# A minibinder against an ABM domain-containing protein

The starting design is a 94-residue helical minibinder that rests its second and fourth helices against an ABM domain-containing protein from Pseudomonadota.

Target sequence: MSQPIKLVAMMDLKTDAWPNIAAAVEQCVTLSRQEPGNMSYTVNKDLDKADRIVFIECWANEAAIDEHNSTAHFQNLIKTVEPYLREPMQLLKLSEITTF

Starting binder sequence: MSPEERARELAGRLKRALDGGRQEEFARTSNDLSDAMLASDDPAEMAELAEGAVRDFVAHNPDASPRFQRYIEFAEFVLRSEVRVLRRRAEALQ

Backbone model:
């Protein structure tokens, strides 16, 4: 069985973006947690950068991420946030280091 | 306009925005292309369009601005997922 994959997606938002995107973010979080391949899905404030939010996600495998990227809630989120980004989204795709 | 006709049009616009370095147009067009491709009843053709776009992104001049390069990288991440999903859907129809 392949190891879970973690995603960290950082969004640097324009001033006052949140009221315009909050509904799409909530929908995406709620529906992503219902996807069979999702192990966890949160959206977080960066405590050191007032306009940055960070998605922290864990997926069972790459196929789960492919299905997620094809969902309406993902597509709607990306389309909704795009005009409010100061910078292009930064994405990290991570595998946990478990051997020391 | 059918999803297939829209996807073909958007793929052409995406290539032109990529070649022209038009960052916001590139991002919007990439999102619209995803919508059209995923709505289509012809996943084999859509997979071919997506593969072509990925090839164009990979071949893009590496001197592109660091900011634009991040737009390209995210679009590639999404489109590679869609190639795999669309290919799987096309196989299911055979």
């Amino acid at each position: 069985m392949s190891q879970p994959i973690k995603l960290v997606a950082m969004m640097d938002l324009k001033t006052d973006a949140w009221p315009n995107i909050a509904a799409a973010v909530e929908q995406c979080v709620t529906l992503s947690r219902q996807e069979p391949g999702n192990m966890s899905y949160t959206v977080n404030k960066d405590l050191d950068k007032a306009d940055r939010i960070v998605f922290i996600e864990c997926w069972a495998n790459e196929a789960a991420i492919d299905e997620h990227n094809s969902t309406a809630h993902f597509q709607n989120l990306i389309k909704t946030v795009e005009p409010y980004l100061r910078e292009p989204m930064q994405l990290l795709k991570l595998s946990e280091i478990t051997t020391f | 306009m059918s999803p297939e006709e829209r996807a073909r049009e958007l793929a052409g616009r995406l290539k032109r925005a990529l070649d022209g370095g038009r960052q916001e147009e590139f991002a919007r067009t990439s999102n619209d292309l995803s919508d059209a491709m995923l709505a289509s009843d012809d996943p084999a053709e859509m997979a071919e369009l997506a593969e072509g776009a990925v090839r164009d992104f990979v071949a893009h001049n590496p001197d592109a601005s660091p900011r634009f390069q991040r737009y390209i990288e995210f679009a590639e991440f999404v489109l590679r997922s869609e190639v795999r999903v669309l290919r799987r859907r096309a196989e299911a129809l055979q």

Binder helix 4 runs from the target loop around Pro88, across a largely nonpolar surface, to an acidic patch on a target helix. Helix 2 lies alongside, facing the target from Ser70 to Glu82. Every structure and outcome here comes from a prediction model, and nobody has measured binding. Each variant is compared with the working design, the best one so far.

## Helix 2 and the middle of helix 4

Problem: What happens on changing binder aspartate 35 to glutamate, in helix 2?

Solution: Computed binding goes up, and the change is kept. Both side chains form a salt bridge with target Lys79, but now binder Asp32 pairs with that lysine too. Glutamate's extra carbon may give the two acids room to share it.

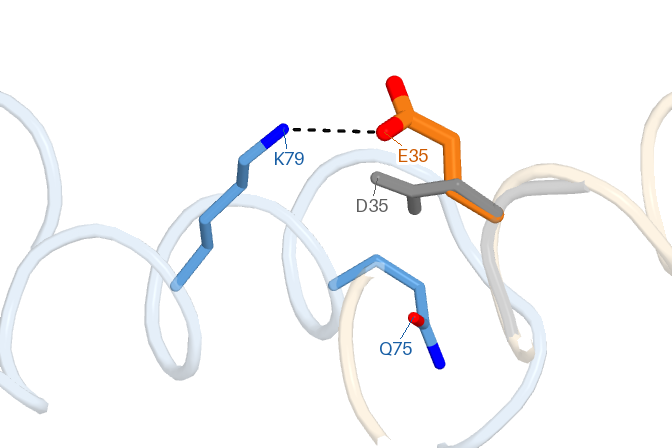
Binder aspartate 35 (gray) to glutamate (orange), with target Gln75 and Lys79 in blue. Throughout, dashed lines are the polar contacts of just the one model drawn; the text goes by what most predictions agree on, which may be fewer bonds.

Problem: One turn away, how does changing binder asparagine 31 to valine fare?

Solution: Computed binding holds about level, so asparagine stays. It only grazes target Gln75, Ile78, Lys79 and Glu82. Valine rests against Lys79, while binder Asp32 loses its bridge to that lysine, so gain and loss may cancel.

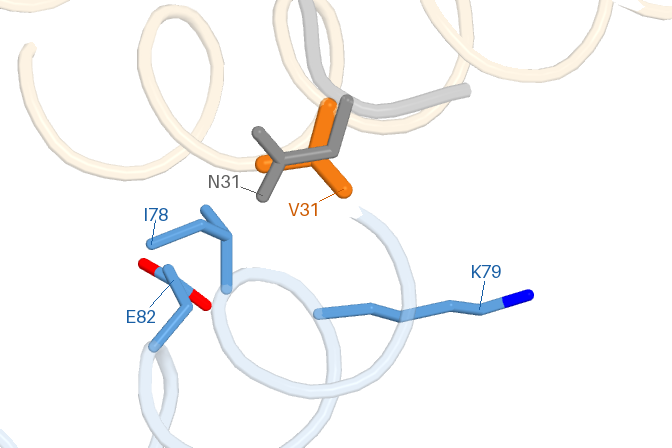
Binder asparagine 31 to valine, with target Ile78, Lys79 and Glu82.

Problem: Midway along helix 4, what follows from changing binder valine 78 to alanine?

Solution: Computed binding goes down sharply. Valine sits against target Phe74, whereas alanine makes no lasting contact. Binder Phe77 also loses its packing with target Ile65 and Asn69, as does binder Ser81 with target Asp66. Valine's branched bulk probably helps seat this whole stretch.

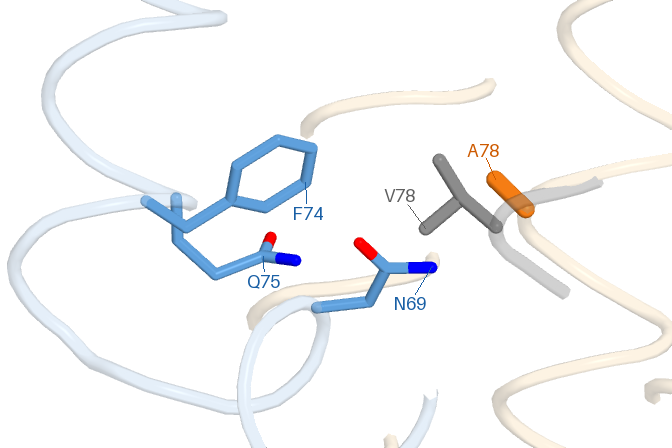
Binder valine 78 to alanine, with target Asn69, Phe74 and Gln75.

Problem: In helix 2, what does changing binder alanine 27 to lysine do?

Solution: It sends computed binding far down. Alanine just brushes target Glu82, while lysine lies against it and forms a salt bridge. However, binder Asp32, Leu38 and Phe77 lose contacts with target Lys79, Gln75 and Ile65, respectively. Accommodating the long side chain seems to cost more than the charge pair returns.

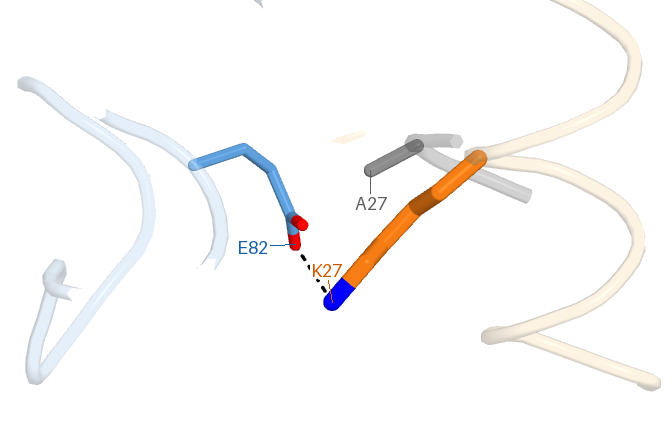
Binder alanine 27 to lysine, beside target Glu82.

## The target loop and binder helix 3

Problem: Early in helix 4, what comes of changing binder arginine 67 to histidine?

Solution: Computed binding goes down. Arginine hydrogen-bonds to the backbone of target Arg86, forms a salt bridge with Glu87 and leans on Pro88. Histidine touches the latter two and hydrogen-bonds to Glu87. It lacks the backbone bond and the salt bridge, probably because it is shorter and mostly uncharged.

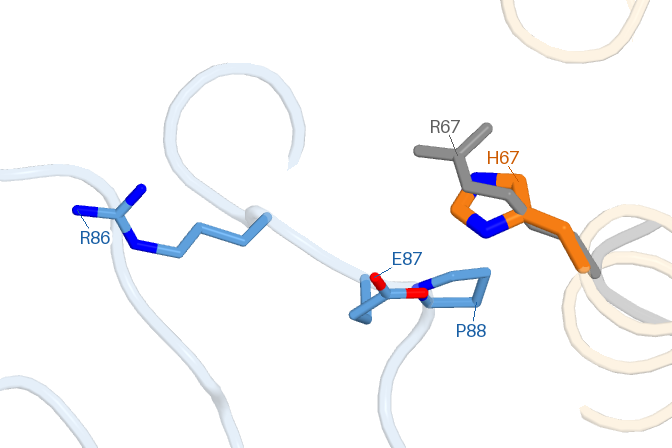
Binder arginine 67 to histidine, with target Arg86, Glu87 and Pro88.

Problem: In helix 3, what is the effect of changing binder asparagine 61 to leucine?

Solution: Computed binding rises, and leucine joins the working design. Neither residue has a lasting contact with the target, so contacts do not explain the gain. Leucine favors helices more than asparagine does and might steady the binder's own fold.

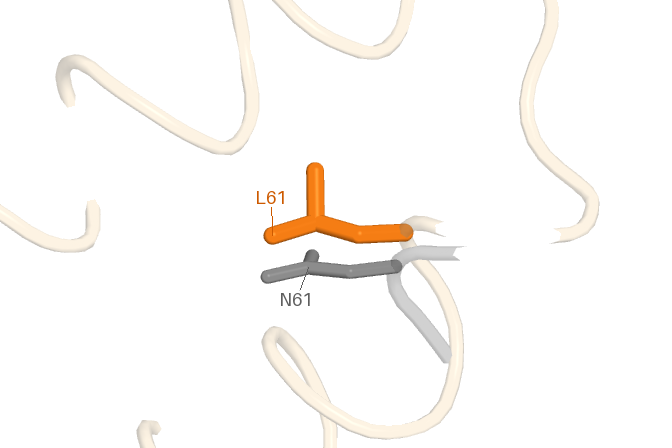
Binder asparagine 61 to leucine, with no target residue near enough to draw.

## The acidic patch and the helix 2 rim

Problem: Late in helix 4, how does changing binder arginine 84 to isoleucine turn out?

Solution: Computed binding falls steeply. Arginine forms salt bridges with target Glu62 and Asp66, while isoleucine merely rests on Asp66 and Ser70. The binder shifts: its Phe74 and Phe77 gain contacts, but helix 2 loses several, including the bridge from Glu35 to target Lys79. The positive charge appears to help anchor the binder.

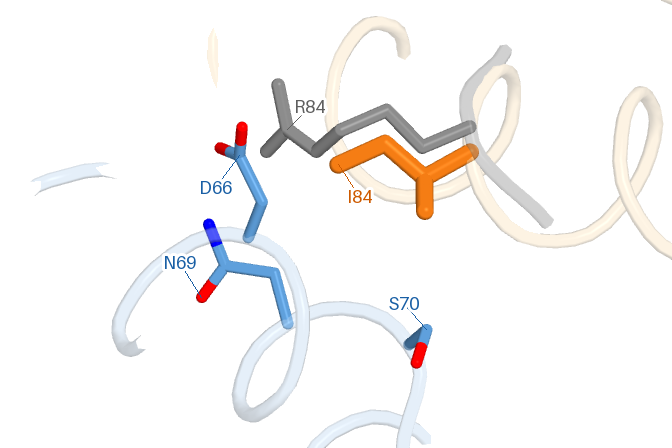
Binder arginine 84 to isoleucine near target Asp66, Asn69 and Ser70, with the old binder overlaid on the new pose.

Problem: In helix 2, what about changing binder arginine 28 to glycine?

Solution: This variant brings computed binding down. Arginine only skims target Glu82, and glycine has no stable contact. The cost may come from glycine's flexibility in a helix, or from losing a positive charge near that acid.

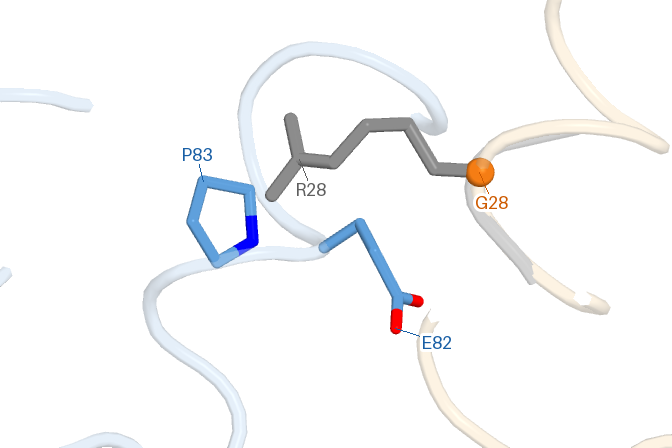
Binder arginine 28 to glycine, with target Glu82 and Pro83.

Problem: Back in helix 4, what does changing binder arginine 84 to tyrosine do?

Solution: Computed binding goes down a long way. Tyrosine still touches target Asp66, but both salt bridges disappear, and binder Val85 loses its contact with Asp66. Aromatic bulk apparently cannot replace charge here.

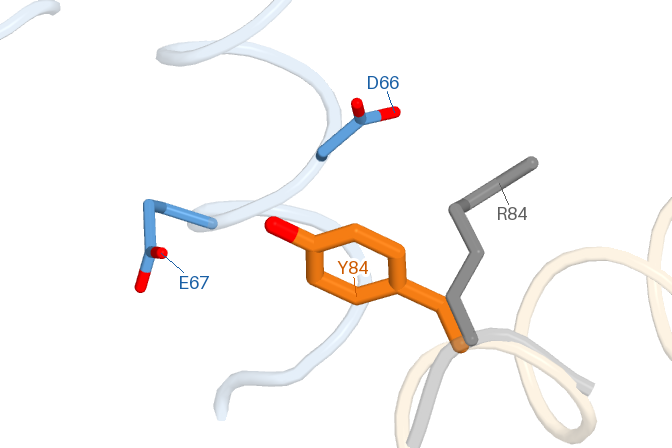
Binder arginine 84 to tyrosine near target Asp66 and Glu67, with the old binder overlaid on the new pose.

Problem: One turn earlier, what follows from changing binder serine 81 to tyrosine?

Solution: There is a large drop in computed binding. Serine nestles against target Asp66 and Asn69, hydrogen-bonding to both. The variant cannot be placed reliably on the target, so its contacts are unknown, but the ring is probably too big for this spot.

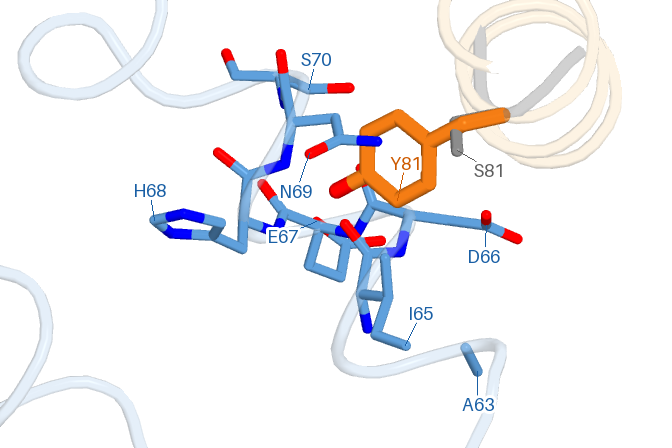
Binder serine 81 to tyrosine, overlaid on the earlier pose near target Ile65, Asp66, Asn69 and Ser70.

Problem: In helix 2, how does changing binder arginine 28 to histidine fare?

Solution: Computed binding goes down. Histidine turns a glancing contact with target Glu82 into a hydrogen bond, and binder Arg67 gains packing with target Glu87, so contacts do not explain the decline. Both glycine and the mostly neutral histidine give up arginine's charge, which may matter even at a distance.

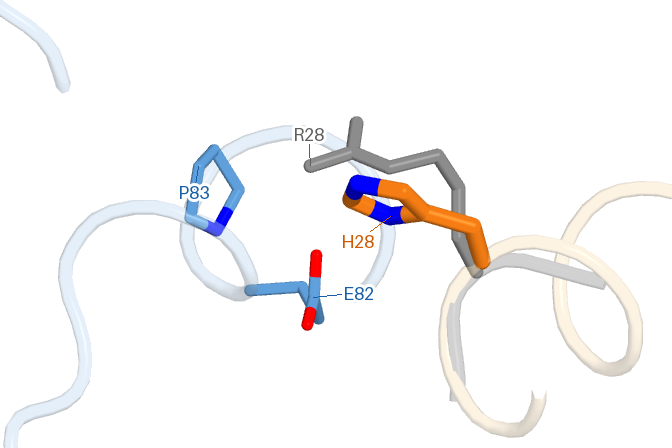
Binder arginine 28 to histidine, with target Glu82 and Pro83.

## The center of the interface and its flanks

Problem: In helix 4, what happens on changing binder glutamate 82 to aspartate?

Solution: The change lowers computed binding. Glutamate hydrogen-bonds to target Gln75, whereas aspartate holds no contact, and binder Leu38 also loses touch with Gln75. Since the charge is unchanged, shorter reach or a weaker taste for helices is the likelier cause.

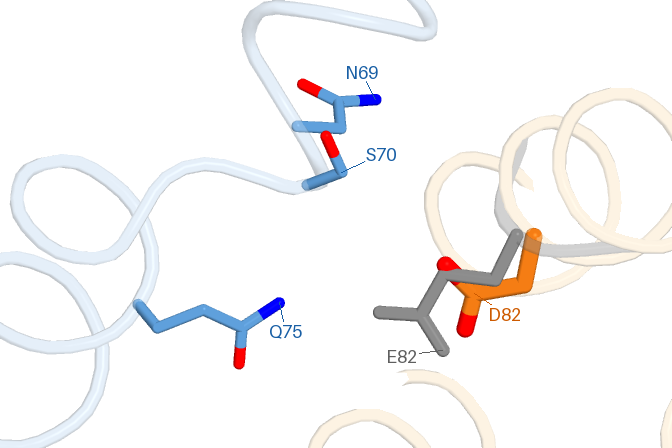
Binder glutamate 82 to aspartate, with target Asn69, Ser70 and Gln75.

Problem: In the same helix, what comes of changing binder phenylalanine 74 to leucine?

Solution: Computed binding goes down heavily. The ring spans target Ile78 and Met89, but leucine reaches only Met89. Both side chains are hydrophobic, so size and shape seem to matter on this surface.

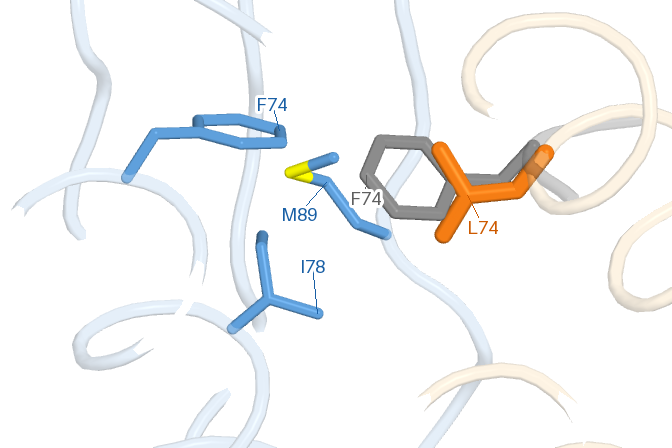
Binder phenylalanine 74 to leucine, with target Phe74, Ile78 and Met89.

Problem: In helix 2, what is the effect of changing binder asparagine 31 to glutamate?

Solution: Computed binding declines. In the working design, asparagine now rests on target Ile78. Glutamate adds contacts with target Lys79 and Glu82 but brings its negative charge close to that of Glu82. Repulsion probably outweighs the added contact, a penalty that neutral valine avoids.

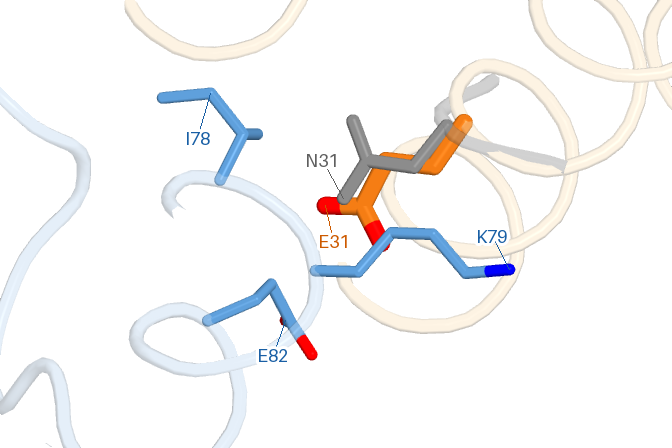
Binder asparagine 31 to glutamate, with target Ile78, Lys79 and Glu82.

Problem: In helix 4, how does changing binder glutamate 82 to isoleucine turn out?

Solution: Computed binding goes up, and the change is carried forward. The hydrogen bond to target Gln75 disappears, and isoleucine only grazes target Ser70 and Gln75, so contacts alone do not explain the gain. Together with the aspartate result, this suggests that nonpolar bulk suits the spot better than an acid, especially an unpartnered one.

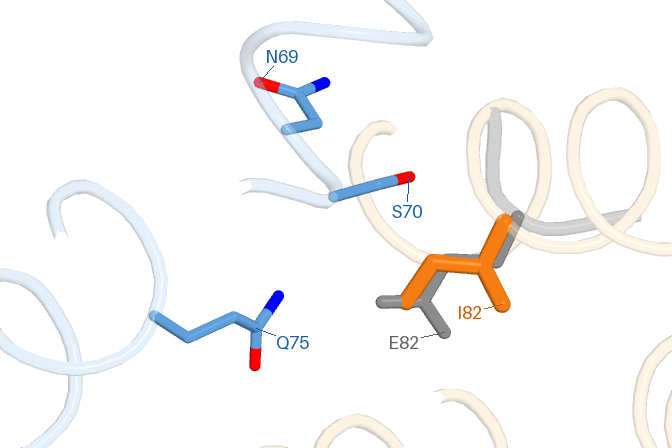
Binder glutamate 82 to isoleucine, with target Asn69, Ser70 and Gln75.

Problem: Two residues along, what does changing binder arginine 84 to lysine do?

Solution: Computed binding is essentially unchanged, and arginine stays. Lysine keeps the packing and salt bridge with target Asp66 but not the bridge to Glu62. Set beside isoleucine and tyrosine, this points to a positive charge near Asp66 as the main requirement.

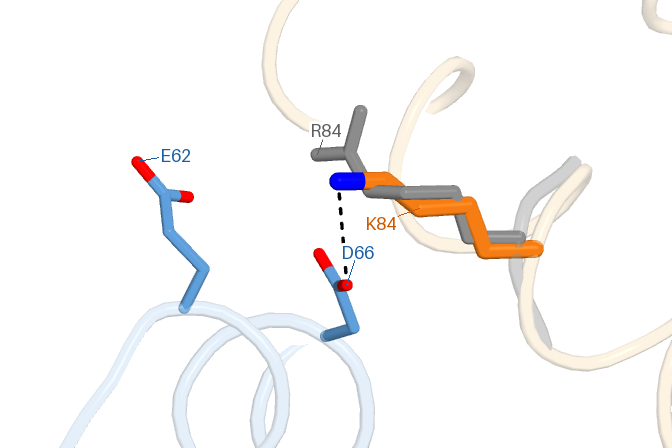
Binder arginine 84 to lysine, with target Glu62 and Asp66.

## The whole interface

The best design combines aspartate 35 to glutamate, asparagine 61 to leucine and glutamate 82 to isoleucine. Its computed binding is far above that of the start, and its interface is predicted with confidence.

Final binder sequence: MSPEERARELAGRLKRALDGGRQEEFARTSNDLSEAMLASDDPAEMAELAEGAVRDFVAHLPDASPRFQRYIEFAEFVLRSIVRVLRRRAEALQ

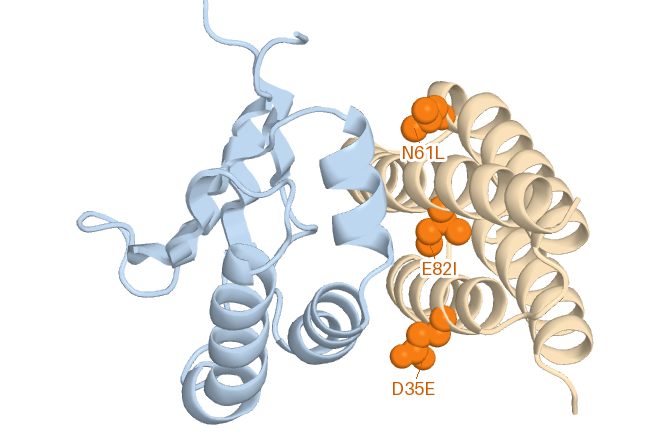
The final complex, with the target pale blue, the binder pale orange and the changed side chains as orange spheres.

The predictions favor an interface carried by binder helix 4. It needs the ring of Phe74 over target Ile78 and Met89, the bulk of Val78 against target Phe74, and a small residue such as Ser81 beside target Asp66 and Asn69. Positive charges flank these: Arg67 at the target loop, and arginine or lysine at position 84 facing target Asp66.

Elsewhere on the binder, the predictions prefer Glu35 near target Lys79, Arg28 at the rim, and nonpolar residues at positions 61 and 82. They argue against shrinking the central hydrophobic side chains, crowding positions 27 or 81, removing the charge at 84, or placing an acid at 31 beside target Glu82.